The starting design is a nanobody set against the helices of an ANTAR domain-containing protein from Mycolicibacterium mucogenicum.

Target sequence: MTLAAHAAIGLANARRGDELQSALASRDIIGQAKGILMERFNVPVGAAFTMLTKLSQELNIPLYEVARKLIFEEHPPK

Starting nanobody: QVQLQESGGGLVQAGGSLRLSCAASGNLSSSLIMGWYRQAPGKEREFVAAIALKSYAIYADSVKGRFTISRDNAKNTVYLQMNSLKPEDTAVYYCASGVRSYWGQGTQVTVSS

Residues are numbered sequentially along each chain, not by an antibody scheme. The binder's Leu32 and Ile33 in CDR1 cover a hydrophobic patch that includes target Phe41, Met51, Leu55 and Leu70, with framework Tyr37 and Phe47 also resting on Phe41. CDR2 lies along the target helix from Thr50 to Leu59 and hydrogen-bonds to Glu58, while CDR3 reaches target Ile36 and Glu74. All structures and binding outcomes here are computed, and none is measured. Mutations are always in the binder, and the baseline is the best design so far, initially this one.

Problem: What does L53R/Y56L, both in CDR2, do to the starting design?

Solution: Predicted binding is weaker. Leu53 originally touches target Leu55, Glu58 and Leu59, and Tyr56 covers target Thr50, Met51 and Lys54. Adding a charge and removing a ring may spoil that fit, but the variant cannot be placed reliably, so its contacts are unknown.

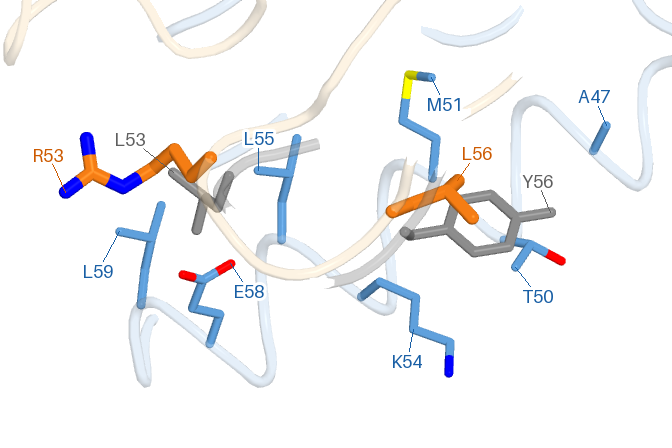
L53R and Y56L near target Met51, Leu55 and Leu59, with old side chains gray, new ones orange and target residues blue. These views use one predicted model apiece and draw its polar contacts as dashes; the text counts only contacts that most of the models share.

Problem: How does S31H/L53Y/R100V, with a mutation in each CDR, compare?

Solution: It is predicted to be neutral and is not kept. Tyr53 retains target Glu58 and Leu59 but loses Leu55. His31 only grazes target Glu74, and Val100 gives up a faint touch on target Arg40.

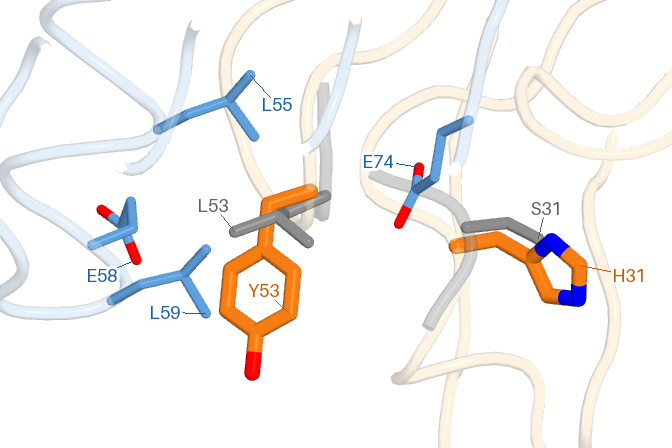
S31H and L53Y with target Leu55, Glu58, Leu59 and Glu74.

Problem: What follows from S30V/R100F, in CDR1 and CDR3?

Solution: The variant scores level with the baseline, which stays. Phe100 settles against target Glu74, His75 and Pro76, Leu32 gains a backbone hydrogen bond to Glu74, and Val30 skims it. Extra contact near the target's tail brings no evident benefit.

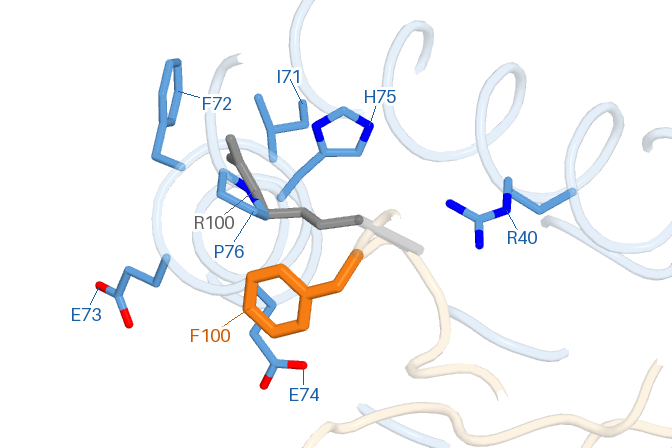
R100F with target Arg40, Glu74, His75 and Pro76.

Problem: What is the effect of Y56W/A96M, enlarging a side chain in both CDR2 and CDR3?

Solution: This is expected to be a stronger binder and becomes the baseline. Trp56 keeps target Met51 and Lys54, trades Thr50 for Leu55, and hydrogen-bonds to the Met51 backbone. Met96 reaches target Phe41, which alanine did not. Either may help by burying more nonpolar surface, although Ile33 loses target Met51 and Leu55.

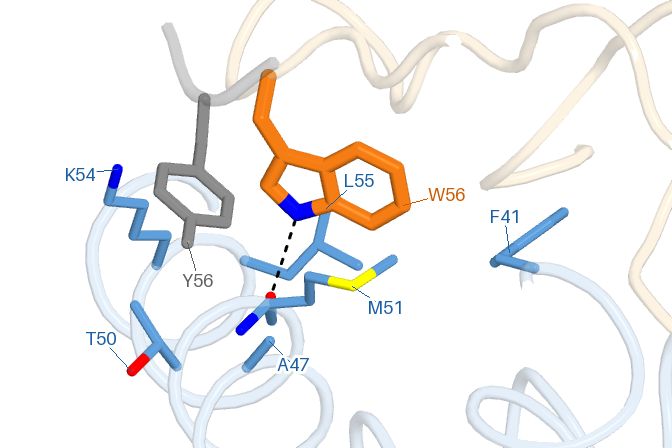
Y56W with target Thr50, Met51, Lys54 and Leu55.

Problem: How does the new baseline respond to S30H/A52T/G98D, spread across the three CDRs?

Solution: Predicted binding is stronger, and all three mutations are carried forward. Thr52 keeps alanine's contact with target Leu55 and adds a hydrogen bond to Glu58, suiting a spot where nonpolar and charged surfaces meet. Asp98 lies on target Leu70 and bonds through its backbone to Arg40, while His30 meets target His75. The binder shifts, bringing Ile33 onto target Leu37 and Met51 and costing Trp56 its hydrogen bond, so credit cannot be divided.

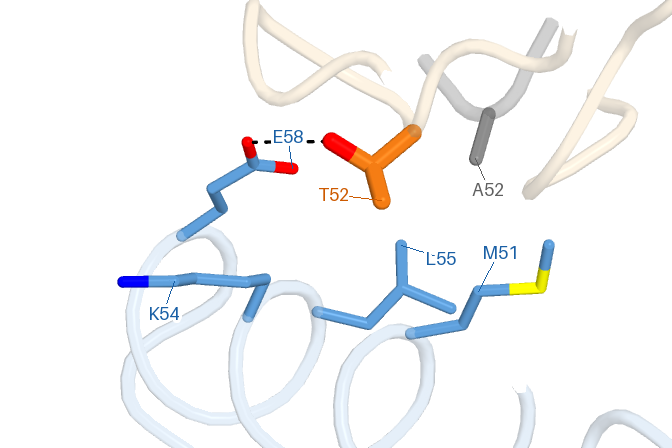
A52T with target Met51, Lys54, Leu55 and Glu58.

Problem: Does N27S/G35I, at either end of CDR1, change the prediction?

Solution: It is expected to hurt and is dropped. Residue 27 has no lasting target contact either way. Ile35 presses on target Phe41, which glycine only grazed, but Ile33 and Ala50 lose that ring. The added bulk probably displaces existing packing.

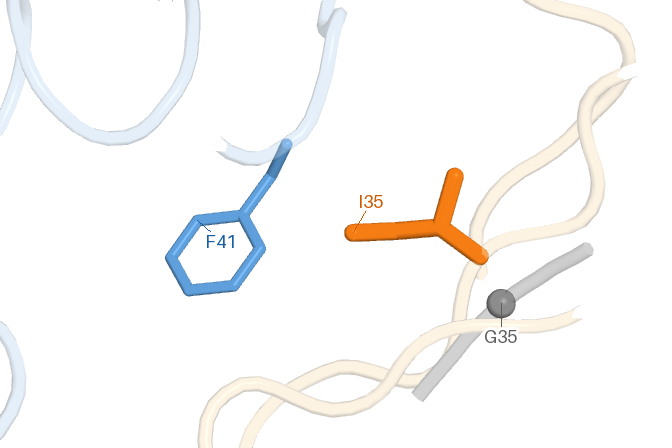
G35I beside target Phe41.

Problem: Where does H30S/I33M, also in CDR1, stand?

Solution: Predicted binding is essentially unchanged, as is the baseline. Ser30 gives up target His75, suggesting that contact matters little. Met33 loses target Leu37 but still covers Phe41, Met51 and Leu55, a reasonable exchange of one hydrophobic side chain for another.

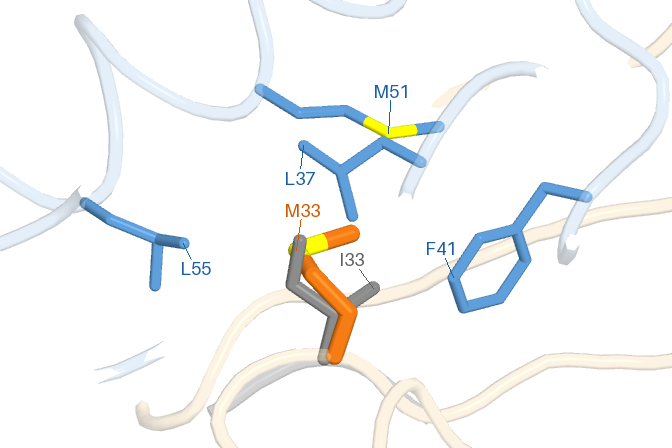
I33M with target Leu37, Phe41, Met51 and Leu55.

Problem: What happens with the CDR1 pair N27D/L32N?

Solution: The variant scores far below the baseline and is discarded. Residue 27 remains off the interface. Leu32 spans target Leu55 and Leu70, whereas Asn32 keeps only Leu55, and CDR2 loses contacts too. A polar amide is probably a poor partner for these leucines.

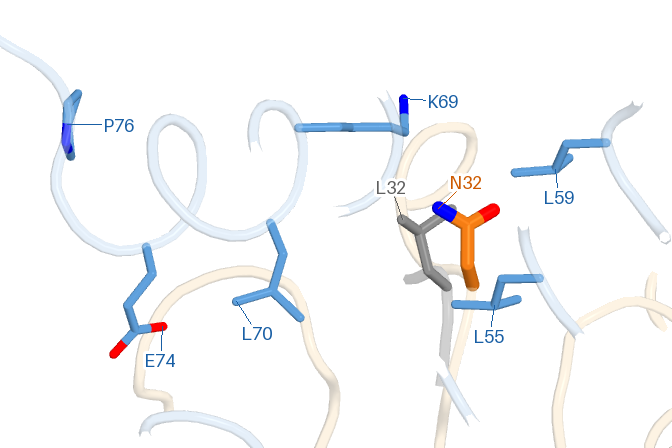
L32N with target Leu55 and Leu70.

Problem: How does T52V/D98Y, in CDR2 and CDR3, fare?

Solution: It is predicted to be deleterious and is not adopted. Val52 contacts target Met51, Lys54 and Leu55 but lacks the hydroxyl that bonded to Glu58. Tyr98 spreads over target Phe41, Leu70 and Glu73 and loses the backbone bond to Arg40. The new packing apparently fails to repay the lost hydrogen bonds.

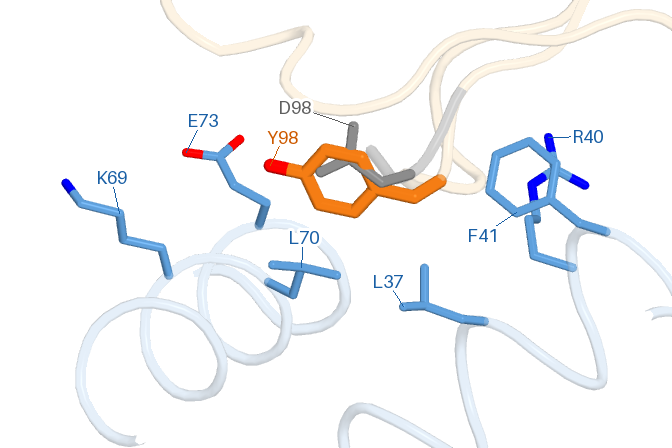
D98Y with target Arg40, Phe41, Leu70 and Glu73.

Problem: What if M96A/D98G returns two CDR3 positions to their starting residues?

Solution: Expect a weaker binder, so Met96 and Asp98 stay. Ala96 no longer reaches target Phe41, and Gly98 keeps the backbone bond to target Arg40 but leaves Leu70. At least one of the removed side chains seems to contribute, even though Tyr37 regains Phe41.

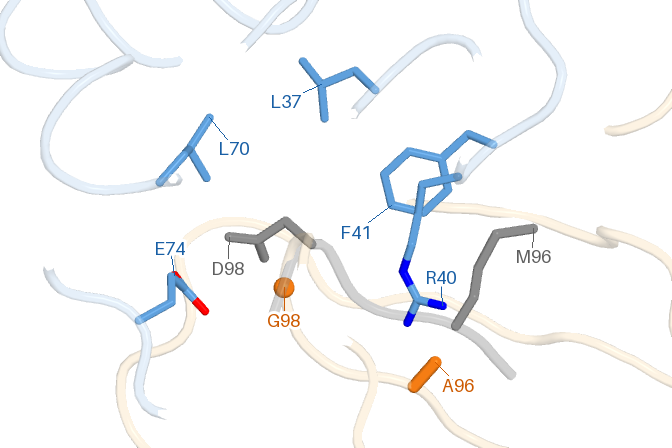
M96A and D98G with target Arg40, Phe41 and Leu70.

Problem: What comes of S31D/S97T, in CDR1 and CDR3?

Solution: The pair is predicted to be neutral and is left behind. Residue 31 makes no stable contact before or after. Thr97 only brushes target Arg40 and Phe41, so serine's backbone bond to Arg40 looks dispensable here.

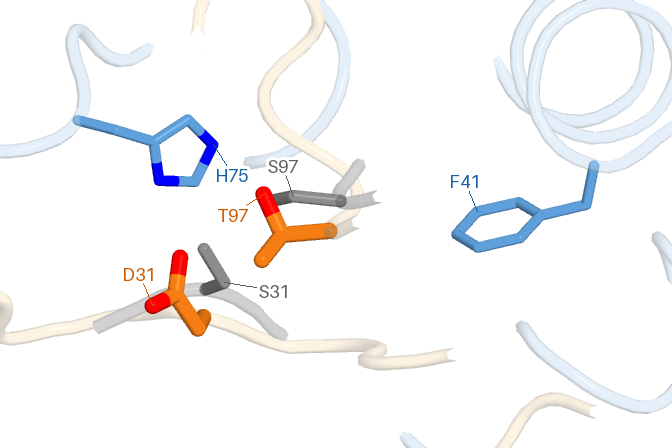
S31D and S97T with target Phe41 and His75.

Problem: How does L53G/V99L, shrinking a CDR2 residue and enlarging one in CDR3, compare?

Solution: Predicted binding is much weaker, and the baseline stands. Leu99 keeps valine's backbone bond to target Arg40 and adds packing on Ile36, Leu37 and Leu70. Gly53, however, loses target Leu59 and the backbone bond to Glu58, and Ser55 loses its Glu58 bond too. Glycine may leave CDR2 too flexible to hold this helix.

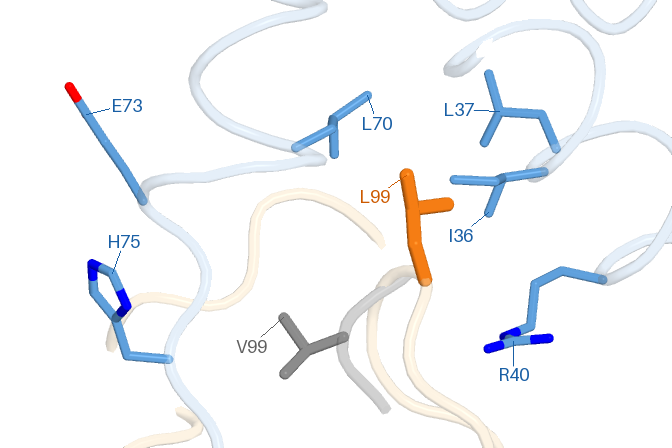
V99L with target Ile36, Leu37, Arg40 and Leu70.

Problem: What does the hydrophobic trio L32I/L53V/D98F do across the CDRs?

Solution: It is expected to hurt and is set aside. Ile32 adds target Leu59 and Glu74, and Val53 keeps leucine's contacts while adding target Leu55. Phe98 moves onto target Arg40, Phe41 and Glu74, losing Leu70 and the backbone bond to Arg40. With gains and losses mixed, the contacts identify no single cause.

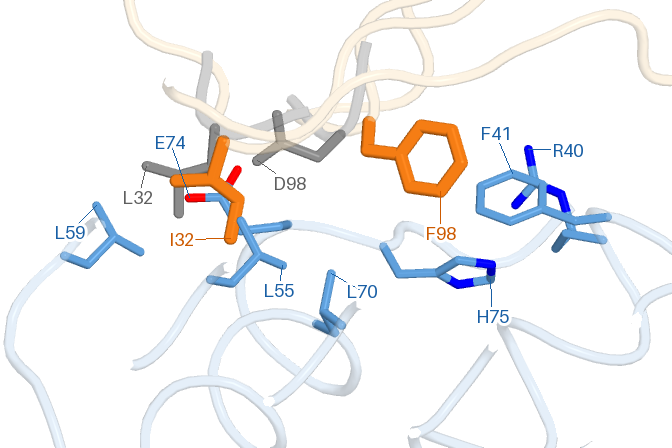
L32I and D98F with target Arg40, Phe41, Leu55 and Leu70, the old binder overlaid on the new pose.

Problem: What is predicted for G35D/L53I/K54T, in CDR1 and CDR2?

Solution: A much weaker binder is expected, so none is kept. Asp35 forms a salt bridge with target Arg40 but sits against Phe41, and the binder shifts. Ile53 holds target Leu59 yet loses its backbone bond to Glu58, and Thr54 retains only part of the hydrogen bonding that the binder's Lys54 made there. Crowding at Phe41 and a looser CDR2 may outweigh the charge pair.

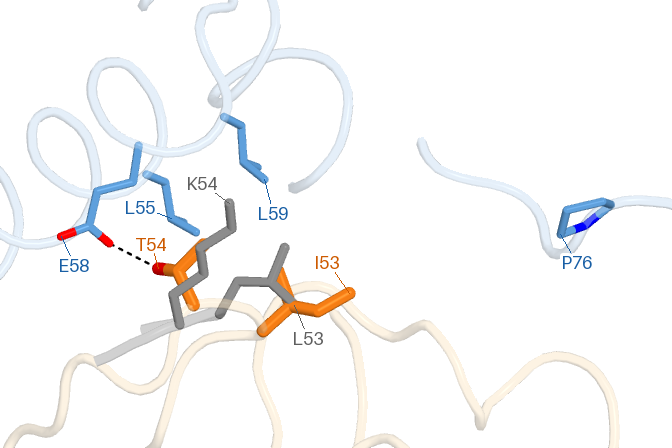
L53I and K54T with target Leu55, Glu58 and Leu59.

Problem: Do two small changes, S55T/S101G in CDR2 and CDR3, matter?

Solution: The variant scores above the baseline and replaces it. Thr55 makes the same backbone bond to target Glu58 as serine, and residue 101 stays clear of the target. Asp98 gains target Phe41. A subtle change in loop shape is possible, but the contacts explain little.

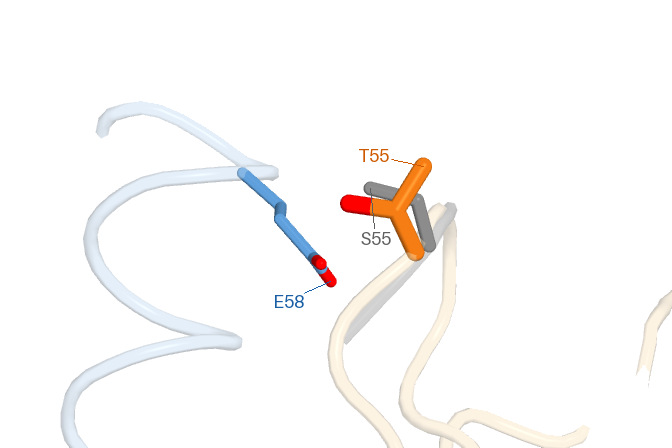
S55T beside target Glu58.

Problem: How does I33L/D98W, in CDR1 and CDR3, affect this baseline?

Solution: Predicted binding is weaker, and the pair is dropped. Leu33 preserves isoleucine's partners. Trp98 leaves target Phe41 for Leu37 and Glu74, stays on Leu70, and hydrogen-bonds to Arg40 and the Leu70 backbone. Meanwhile Leu53 loses target Leu59, hinting that bulk in CDR3 can disturb CDR2.

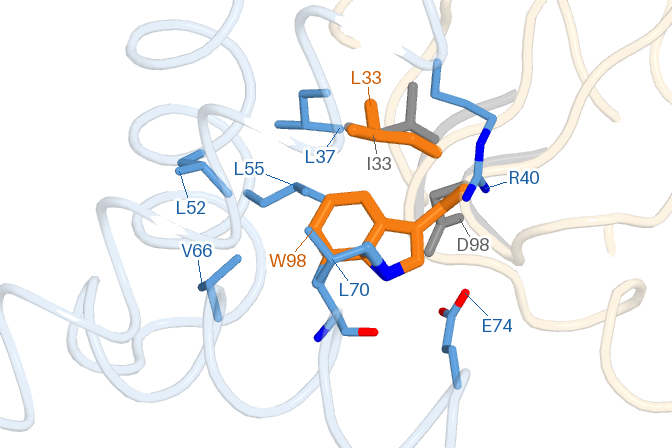
I33L and D98W with target Leu37, Arg40, Leu70 and Glu74.

Problem: What happens when T52N/T55G replaces both CDR2 threonines?

Solution: This is predicted to be strongly deleterious, so both threonines remain. In the baseline each bonds to target Glu58, and Thr52 also rests on target Met51 and Leu55. The loop may lose its shape, but no dependable binding arrangement emerges to check.

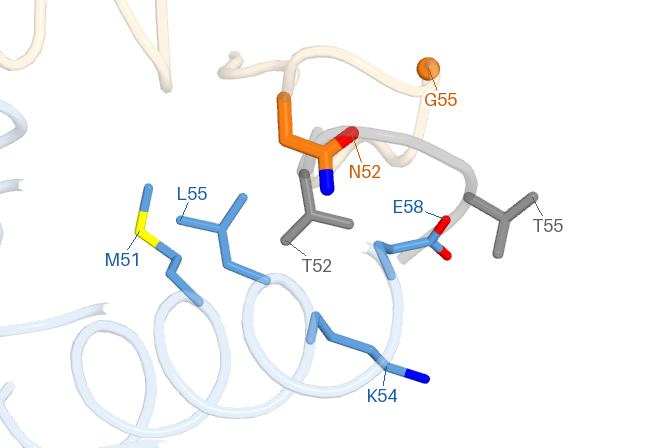
T52N and T55G with target Met51, Leu55 and Glu58.

Problem: How does T55V/S97L/D98L, making CDR2 and CDR3 more hydrophobic, fare?

Solution: It scores far below the baseline and is not retained. Val55 keeps the backbone bond to target Glu58. Leu97 loses serine's bond to target Arg40, while Leu98 gains one and adds packing on Leu37 and Arg40. Since S97T lost that bond at no evident cost, the contacts leave this large drop unexplained.

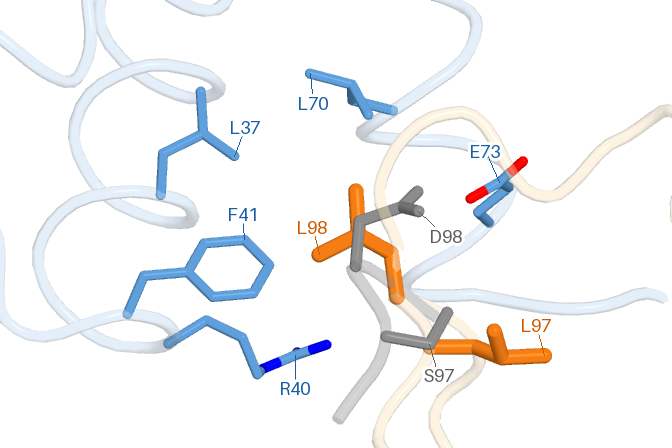
S97L and D98L with target Leu37, Arg40, Phe41 and Leu70.

Problem: What does L32I/T52I/S97T, placing a branched side chain in each CDR, produce?

Solution: Predicted binding is far weaker, with no trustworthy placement, and the baseline holds. Leu32 had covered target Leu55 and Leu70, and Ser97 had bonded to target Arg40. Ile52 is a plausible culprit because it adds bulk and removes the hydroxyl facing target Glu58, though L32I also appeared in an earlier losing variant.

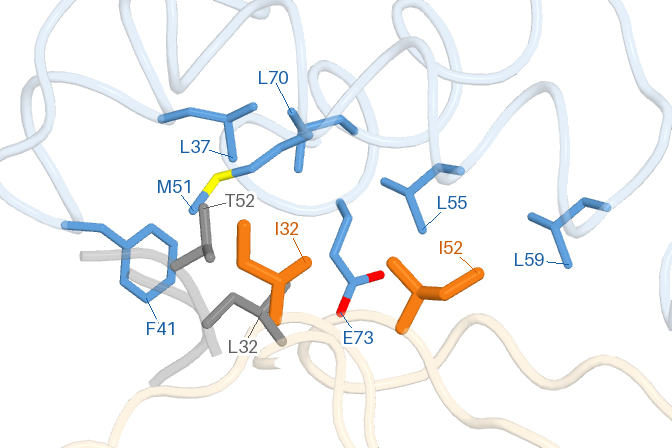
L32I and T52I with target Met51, Leu55 and Leu70.

The best design overall carries S30H/A52T/S55T/Y56W/A96M/G98D/S101G. Its predicted binding is far stronger than the start's, with moderate confidence in the modelled interface.

Final nanobody: QVQLQESGGGLVQAGGSLRLSCAASGNLSHSLIMGWYRQAPGKEREFVAAITLKTWAIYADSVKGRFTISRDNAKNTVYLQMNSLKPEDTAVYYCMSDVRGYWGQGTQVTVSS

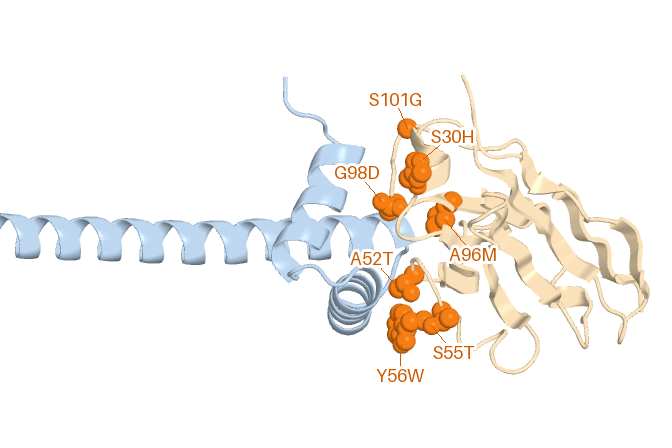
The final complex, with the target pale blue, the binder pale orange and side chains that differ from the start as orange spheres.

The predictions favor hydrophobic cover for target Phe41, Met51, Leu55 and Leu70: leucine at binder position 32, isoleucine or methionine at 33, and Met96 joining Phe47 and Ala50 around Phe41. They also favor Trp56 along target Thr50, Met51 and Lys54, and Leu53 against target Leu59. Target Glu58 is the main polar anchor, held by Thr52 and the backbone of binder residues 53 to 55, with threonine favored at 55. In CDR3, Ser97 bonds to target Arg40, and aspartate is the preferred residue at 98.

The predictions disfavor a polar residue at binder position 32, a side chain crowding 35, glycine at 53 or 55, loss of the hydroxyl at 52, and large hydrophobic residues at 98. Positions 30, 31 and 100 appear tolerant. Because mutations always came in groups, these preferences are inferences, but they suggest preserving the hydrophobic fit and the hold on target Glu58 before seeking extra contacts.